# Designing an antibody Fv against a HicB family antitoxin

This site on a type II toxin-antitoxin system HicB family antitoxin is crowded with carboxylates, on a helix and on the strands and loops beside it. Covering such groups strips away their water, so a binder has to repay that cost while also fitting the small nonpolar surfaces among them.

Target sequence: MRFKVVLEKEEDGGYSVHVPALPGCHTQGDNREEALMNAKEAIECYLEGLEKDKKSLESLPKIDIVTVAV

Starting Fv: VH: QVQLVQSGAEVKKPGASVKVSCKASGYTFKSYPRGWFRQAPGQGLEWIGDIQLKSGVTNYNEIFKGKATMTADTSTNTAYMELSSLRSEDTAVYYCSRERNLRVFAYWGQGTLVTVSS VL: DIQMTQRPDSLSASVGDRVTMSCKSSQSISGGFFLGNALTWYQQKPGQPPKLLIYWTSRRASGVPDRFSGSGSGTDFTFTISSLQPEDIATYYCQNYYNNIYTFGQGTKVEIK

Here is the predicted structure of the unmutated complex.
């Protein structure tokens, strides 16, 4: 299963991360590799939480990420 | 790797204040909050609060509001916790800790014994 | 606010025994940060800071032997040492994270008889 993540590089180093398909799933890292590893763990924990609460991804808001030329 | 080194033991009289420091080594630490905890002799652990170094935003356990004040100096990678109006019940080992991912405190300082005696 | 109650307060077991202890929250801890069960287990030996063993109910921290495990949901959580070793003499604390509040249980002391 694959998820798109949004990385934002902080001015003083490090990254913030959020997962558009998973509301409230945020994490961070001191570098890109750490931020992506943390994002993977955060996504796994989120999905486990949904399963334990007997909810599915279908119960979450649908999102679409598109490109618009300007 | 994260290492947290706390300031040394303190002996204080009732009514005094104490400021404990917690210096982190070797990292960009602005992304991870610092937490403060206490453990009275023979007792369990209590969470005091946590602070985000970058924003300075604090989150206190309600019972420590007005007692503890957390600050940070990002230029030296150091978090501080000041306890005011000390009483004998405040005698404890005070720990600082740094979060890892998922709001879990994984890296701990060695502890600072604060003794409050008449 | 949530209170965490551990049982037993202490136990004594032989090397090689399976050791189980429980942690019960006063309210369900589902639906907090990440919608999951943010329940953590720490080991603390005398004169040392706590050591993270288990986080998010069942995830082992890096370098933690696989004899340590956690499970549970809702209000009832279990921590197990599958084969007790001499170096496992310690006090074990559960800790909940919910609504930006961290709450510890009172601890379970494990001794070798």
């Amino acid at each position: 299963m694959r998820f798109k993540v949004v990385l934002e590089k902080e001015e003083d180093g490090g990254y913030s991360v959020h997962v558009p398909a998973l509301p409230g799933c945020h994490t961070q890292g001191d570098n890109r590799e750490e931020a992506l590893m943390n994002a993977k763990e955060a996504i796994e924990c989120y999905l486990e939480g949904l399963e334990k609460d007997k909810k599915s991804l279908e119960s979450l808001p649908k999102i679409d990420i598109v490109t618009v030329a300007v | 790797q994260v290492q947290l080194v706390q300031s040394g033991a303190e002996v204080k009289k009732p009514g005094a204040s104490v400021k404990v420091s917690c210096k982190a080594s070797g990292y960009t630490f602005k992304s991870y909050p610092r937490g403060w905890f206490r453990q009275a002799p023979g007792q369990g652990l209590e969470w005091i609060g946590d602070i985000q170094l970058k924003s300075g935003v604090t989150n206190y356990n309600e019972i420590f509001k007005g007692k503890a004040t957390m600050t940070a100096d990002t230029s030296t990678n150091t978090a501080y916790m000041e306890l005011s109006s000390l009483r004998s019940e405040d005698t404890a080992v005070y720990y600082c800790s740094r979060e890892r991912n998922l709001r879990v405190f994984a890296y701990w300082g060695q502890g600072t014994l604060v003794t409050v005696s008449s | 606010d949530i209170q965490m109650t551990q049982r037993p307060d202490s136990l004594s077991a032989s090397v090689g025994d399976r050791v189980t202890m429980s942690c019960k929250s006063s309210q369900s801890i589902s639906g907090g940060f990440f919608l999951g069960n943010a329940l953590t287990w720490y080991q603390q030996k005398p004169g040392q800071p706590p050591k993270l063993l288990i986080y998010w109910t069942s995830r082992r921290a890096s370098g933690v032997p696989d004899r340590f495990s956690g499970s549970g949901s809702g209000t009832d959580f279990t921590f197990t040492i599958s084969s007790l070793q001499p170096e496992d003499i310690a006090t074990y604390y559960c800790q909940n994270y919910y609504n930006n509040i961290y709450t510890f249980g009172q601890g379970t002391k494990v001794e070798i008889k």

All structures and outcomes here are computed predictions, and real binding may differ. Binder residues carry VH or VL, and unprefixed residues belong to the target. Numbering is sequential along each chain.

At the start, VH R100 pairs with E41, VL R59 pairs with E44 and E48, and VH L102 rests against E41, A42 and C45. VH Y32 and VH N101 supply hydrogen bonds, while VH K30 and VH K54 reach the region around E10 and D12. Each trial is compared with the baseline, the best design so far.

## Trial 1: VL F34N, VL W56L, VL R59Y

This triple mutant should bind the target far less avidly than the baseline. Before the change, VL R59 forms salt bridges with E44 and E48, VL W56 covers C45, and VL F34 has no stable contact. The mutant cannot be placed reliably. Lost charge and aromatic surface may both matter, but their effects cannot be separated.

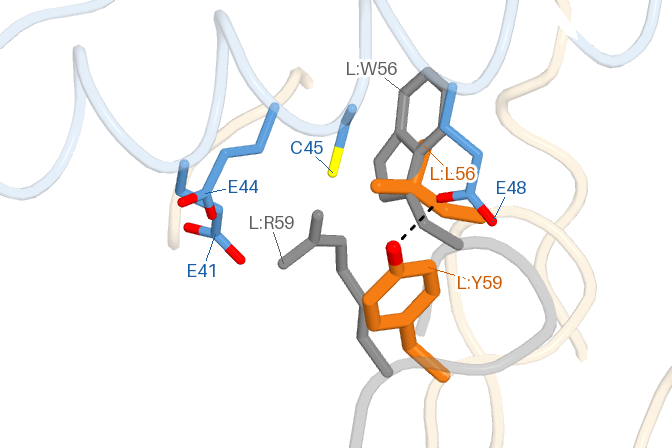
VL R59Y and VL W56L near E41, E44, C45 and E48, with old side chains gray, new ones orange and target residues blue. In every panel, a dashed line is a polar contact in that particular model; the description keeps to bonds found in a majority of the models.

## Trial 2: VH T28R

The prediction for VH T28R is favorable. The threonine only grazes D12, G13 and D30. Arginine lies against all three and hydrogen-bonds to the D12 backbone, while its own backbone bonds to D30. Its reach and charge plausibly suit these acidic loops, although no salt bridge appears. The substitution joins the baseline.

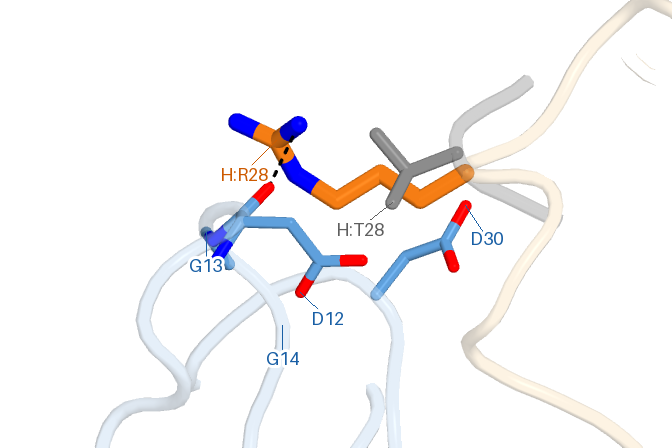
VH T28R beside D12, G13, G14 and D30.

## Trial 3: VH K54Y

VH K54Y probably impairs binding. In this baseline, the lysine leans on E10 and hydrogen-bonds to S16. Tyrosine stays against E10 and bonds to it instead. That exchange may not repay the loss of a positive charge near acidic residues, and lysine stays.

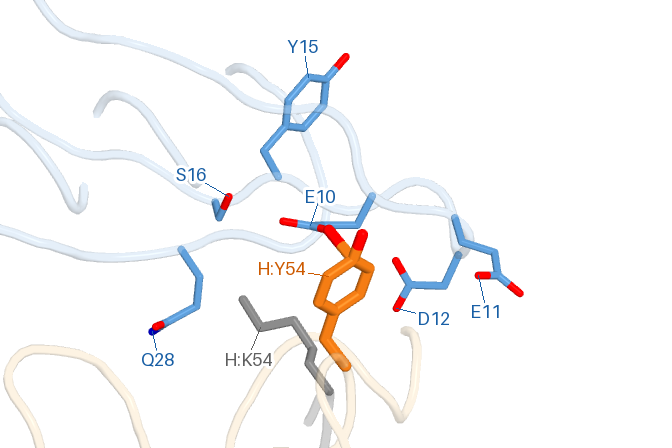
VH K54Y near E10, D12 and S16.

## Trial 4: VH R28I

VH R28I is expected to make for a worse binder. Isoleucine keeps the backbone hydrogen bond and packing with D30 but gives up D12 and G13. Nearby, VH S31 loses its bond to D30. As with threonine, a short branched side chain seems unable to span both loops.

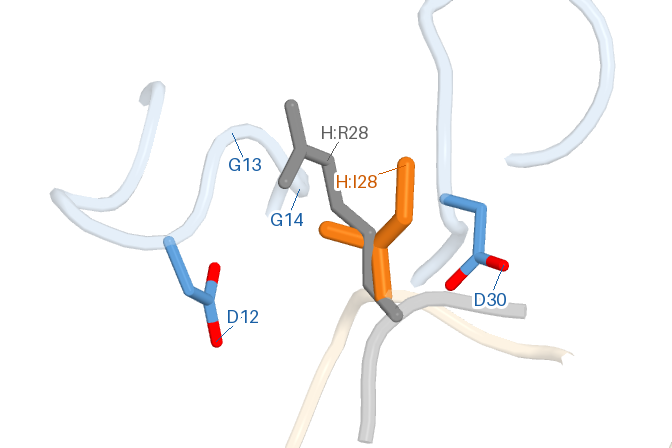
VH R28I beside D12, G13, G14 and D30.

## Trial 5: VH L102P

The VH L102P mutant should bind far less avidly than the baseline. Leucine sits on E41, A42 and C45, whereas proline meets H26 and T27 in a shifted pose that also strips contacts from VH R28. Proline's short reach and constrained backbone probably unseat CDR-H3 from the helix.

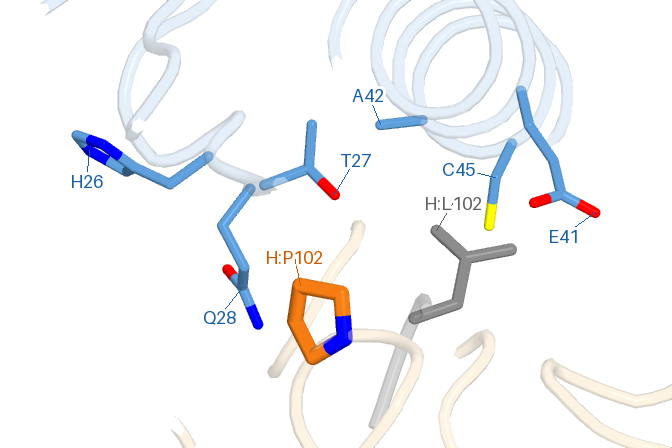
VH L102P with H26, T27, E41, A42 and C45.

## Trial 6: VH F29T, VL F33G, VL S58K

The computed effect of these substitutions is favorable, and all three are carried forward. None of the old residues has a lasting target contact. VH T29 now hydrogen-bonds to D12 and engages D30 through packing and a backbone bond, while VL G33 and VL K58 merely brush D53 and E48, respectively. VH R28 loses some contacts as its neighbors gain others. The threonine is the most visible change, but it is not tested alone.

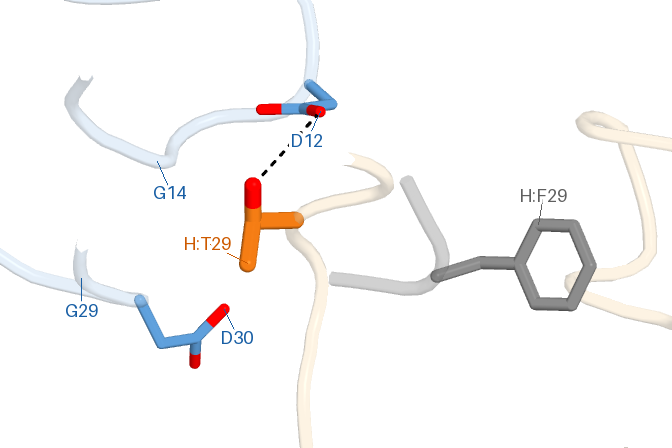
VH F29T near D12, G29 and D30, with the old binder laid onto the new pose.

## Trial 7: VH K54Y

On the updated baseline, VH K54Y probably weakens binding. Here lysine forms a salt bridge with E10, which tyrosine hardly reaches, and the VH K30 backbone bond to D12 also disappears. Giving up an ion pair for so little is a likely explanation.

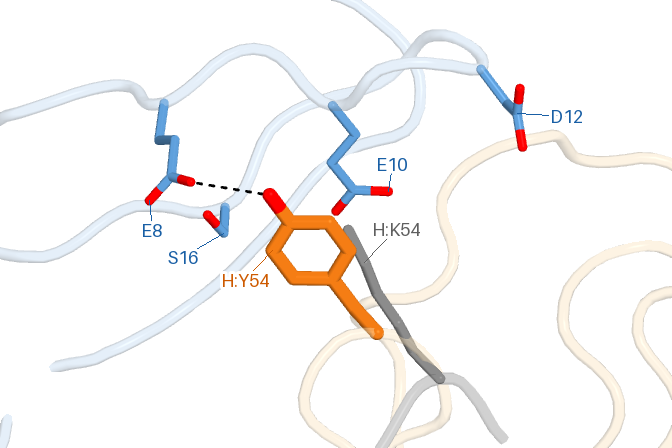
VH K54Y among E8, E10, D12 and S16.

## Trial 8: VH R100Q, VH L102E

Together, these substitutions are predicted to make a much worse binder. Glutamine removes the charge that VH R100 pairs with E41, and glutamate puts an acid where VH L102 meets E41, A42 and C45. No dependable pose emerges, so repulsion from the acidic helix is only an inference.

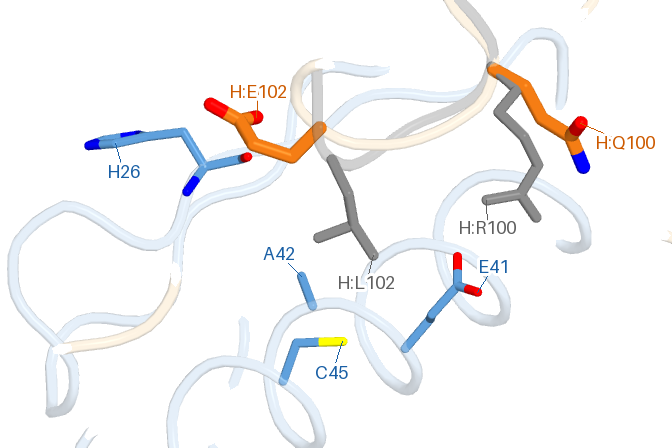
VH R100Q and VH L102E laid onto the earlier pose, near E41, A42 and C45.

## Trial 9: VH R100N, VL G31A, VL R59Q

This mutant should bind far less avidly than the baseline. Neutral amides replace the arginines that pair with E41, E44 and E48, and alanine replaces a glycine that skims D53. The resulting complex is uncertain. The missing salt bridges are the obvious suspects, though the alanine may contribute.

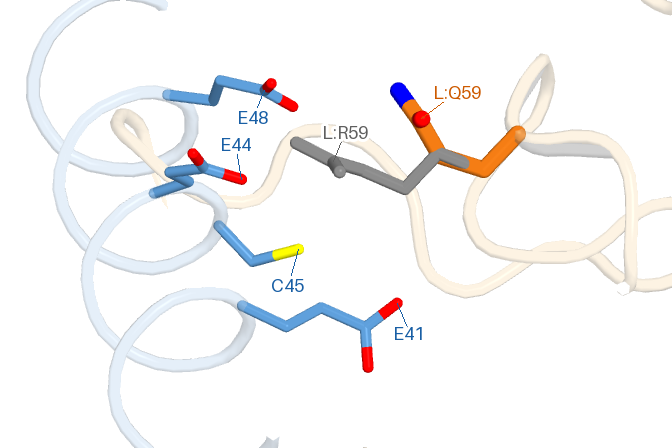
VL R59Q laid onto the earlier pose, near E41, E44, C45 and E48.

## Trial 10: VH Y27H, VH N101L

The prediction for this pair is strongly unfavorable. In the baseline, VH Y27 rests on D30, and VH N101 hydrogen-bonds to T27, E41 and the N38 backbone. Leucine is similar in size to asparagine, but its side chain cannot make those bonds. With no trustworthy pose, the blame cannot be assigned to either substitution.

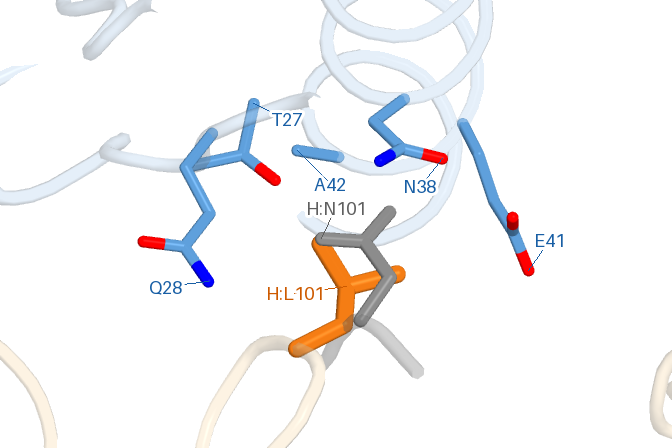
VH N101L among T27, Q28, N38 and E41.

## Trial 11: VH P33W, VL S30R

These substitutions probably improve binding, and both enter the baseline. Direct contacts explain little: neither residue at VH 33 steadily touches the target, and VL R30 only grazes K52 and D53, much as serine grazes D53. Elsewhere, VH T29 and the VH K30 backbone gain hydrogen bonds to E10, while VH K54 loses its salt bridge there. An indirect adjustment of CDR-H1 is possible, as is a benefit from the added charge.

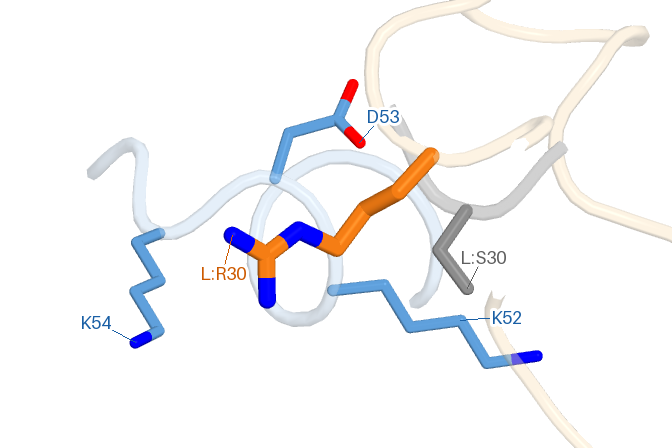
VL S30R beside the target's K52, D53 and K54.

## Trial 12: VH G26V, VH T29K, VH N101Y

This combination is expected to make a far worse binder. VH K29 gains a salt bridge with E10 but loses threonine's hold on G29 and D30, and VH V26 loses glycine's faint touch on D30. VH Y101 still bonds to N38 and E41, but no longer to T27 or Q28. The new ion pair apparently cannot offset these losses.

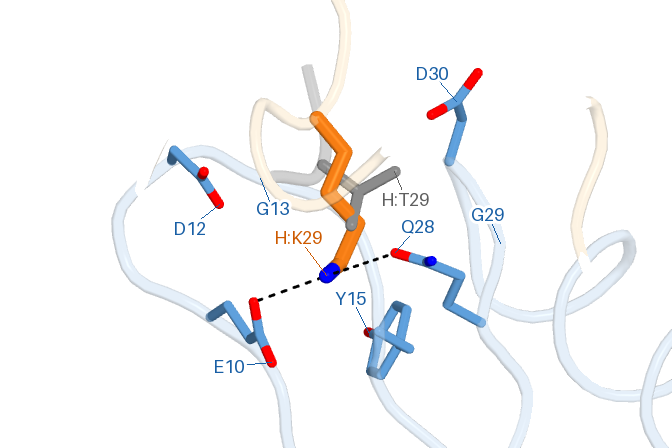
VH T29K near E10, Q28, G29 and D30.

## Trial 13: VH L102Y, VL R30T, VL F34L

The triple mutant should bind less avidly than the baseline. VL F34 by now covers C25, A42, C45 and Y46, whereas leucine scarcely reaches C45 and Y46. VH Y102 keeps A42 and C45 but trades E41 for C25. VL T30 gains a hydrogen bond to D53 and packs against K52, so poorer coverage of the nonpolar patch may outweigh a gain at the rim.

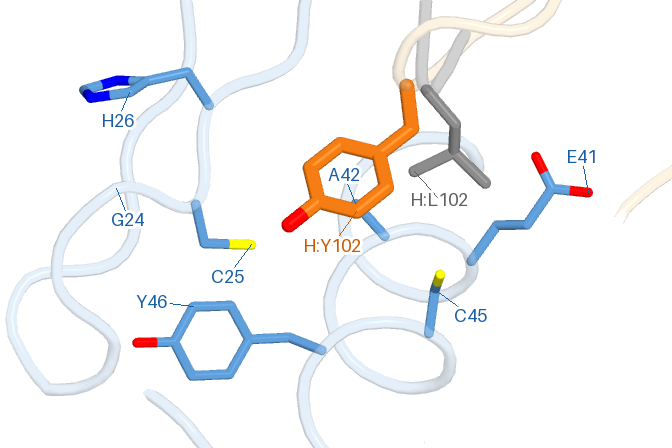
VH L102Y near C25, E41, A42, C45 and Y46.

## Trial 14: VH S31P

The modelled effect of VH S31P is strongly unfavorable. Serine hydrogen-bonds to E10 and S16 and lies against Q28, while proline makes only glancing contact with D12 and Q28. Proline has neither a hydroxyl nor a backbone NH, and it probably distorts the loop too, since VH R28 and VH T29 lose their bonds to D30 and E10, respectively.

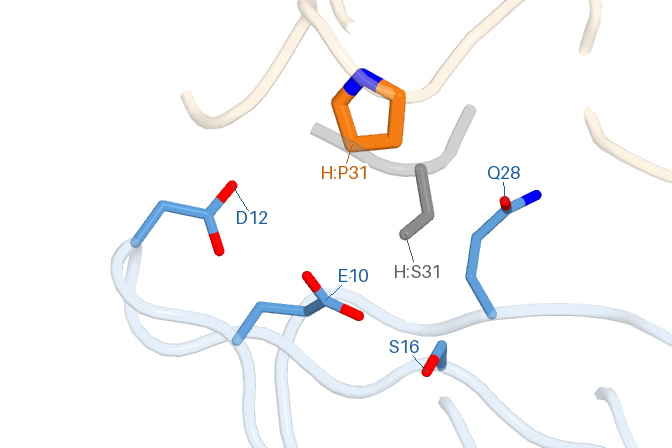
VH S31P among E10, D12, S16 and Q28.

## Trial 15: VH K54Y, VL R30S

This pair probably makes little difference to binding, and the baseline is kept. VH K54 now pairs with E8 and bonds to S16. Tyrosine instead hydrogen-bonds to E8 and packs against E10 and S16, which may compensate better than in its earlier trials. VL 30 stays marginal with either residue, though the two substitutions could have offsetting effects.

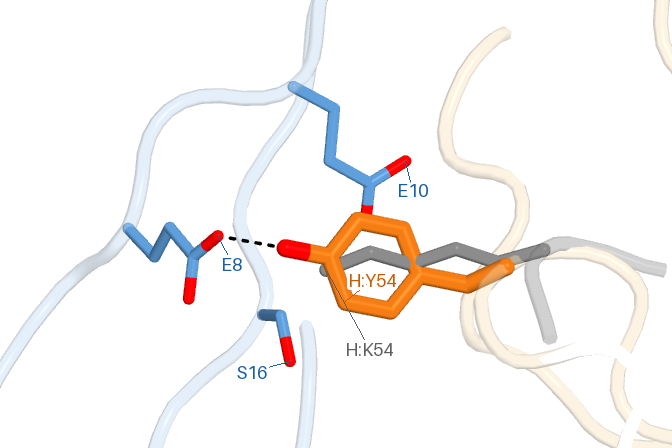
VH K54Y beside E8, E10 and S16.

## Trial 16: VH S31P, VH Y32D

These substitutions are predicted to make a much worse binder. VH S31 bonds to E10 and S16, and VH Y32 to E34 and N38, but both replacements just skim Q28. Aspartate also adds negative charge near an acidic surface. Because the proline alone is already very damaging, the aspartate's share is unclear.

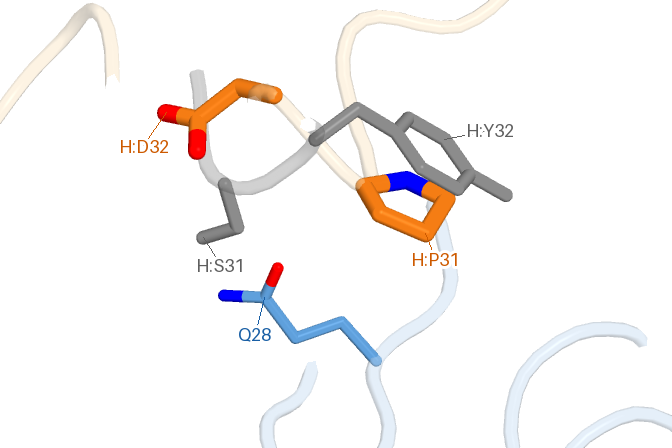
VH S31P and VH Y32D near Q28, with the old binder laid onto the new pose.

## Trial 17: VH E99I, VL G31V, VL R59Q

This mutant should bind far less avidly than the baseline. Beforehand, VL R59 pairs with E41, E44 and E48, the VL G31 backbone bonds to D53, and VH E99 lightly touches Q28. The mutant has no reliable placement. Losing the arginine is a plausible cause, but valine could also strain a loop shaped around glycine, and the isoleucine's effect is unknown.

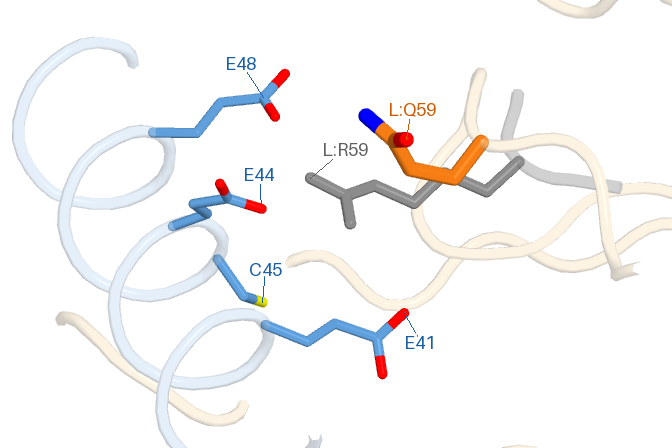
VL R59Q near E41, E44, C45 and E48.

## The resulting design: VH T28R, F29T, P33W and VL S30R, F33G, S58K

The best design comes from trial 11 and is predicted to bind far better than the starting Fv, with a confidently modelled interface.

Final Fv: VH: QVQLVQSGAEVKKPGASVKVSCKASGYRTKSYWRGWFRQAPGQGLEWIGDIQLKSGVTNYNEIFKGKATMTADTSTNTAYMELSSLRSEDTAVYYCSRERNLRVFAYWGQGTLVTVSS VL: DIQMTQRPDSLSASVGDRVTMSCKSSQSIRGGGFLGNALTWYQQKPGQPPKLLIYWTKRRASGVPDRFSGSGSGTDFTFTISSLQPEDIATYYCQNYYNNIYTFGQGTKVEIK

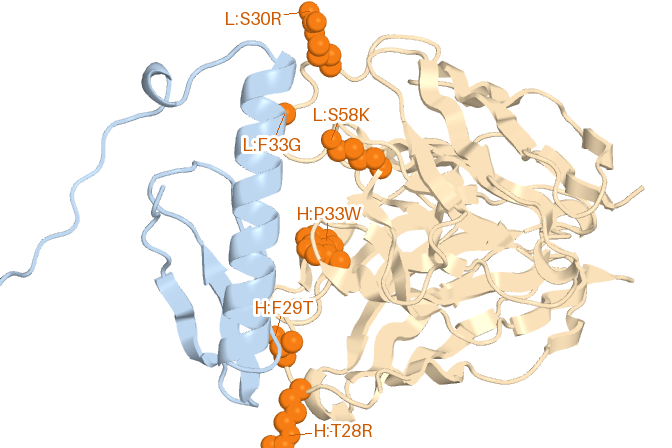
The whole final complex, with the target pale blue, the binder pale orange and side chains that differ from the start as orange spheres.

## What this target wants from a binder

On the helix, the predictions favor positive charge around a nonpolar center. VH R100 and VL R59 meet E41, E44 and E48, supported by VL K58. VH L102, VL F34 and VL W56 cover the surface around C45 with leucine and aromatic side chains. Much of this evidence comes from combined substitutions, so individual contributions remain uncertain.

Along the strands and loops, they favor a long arginine at VH 28, small hydroxyl side chains at VH 29 and VH 31, tyrosine at VH 32 and asparagine at VH 101. Lysine is the safer choice at VH 54, where tyrosine at best breaks even.

The predictions argue against proline at VH 31 or VH 102, against neutralizing the helix-facing arginines, and against adding acids at the interface. They also suggest that a new salt bridge or hydrogen bond is worth little if it comes at the cost of the surrounding contacts.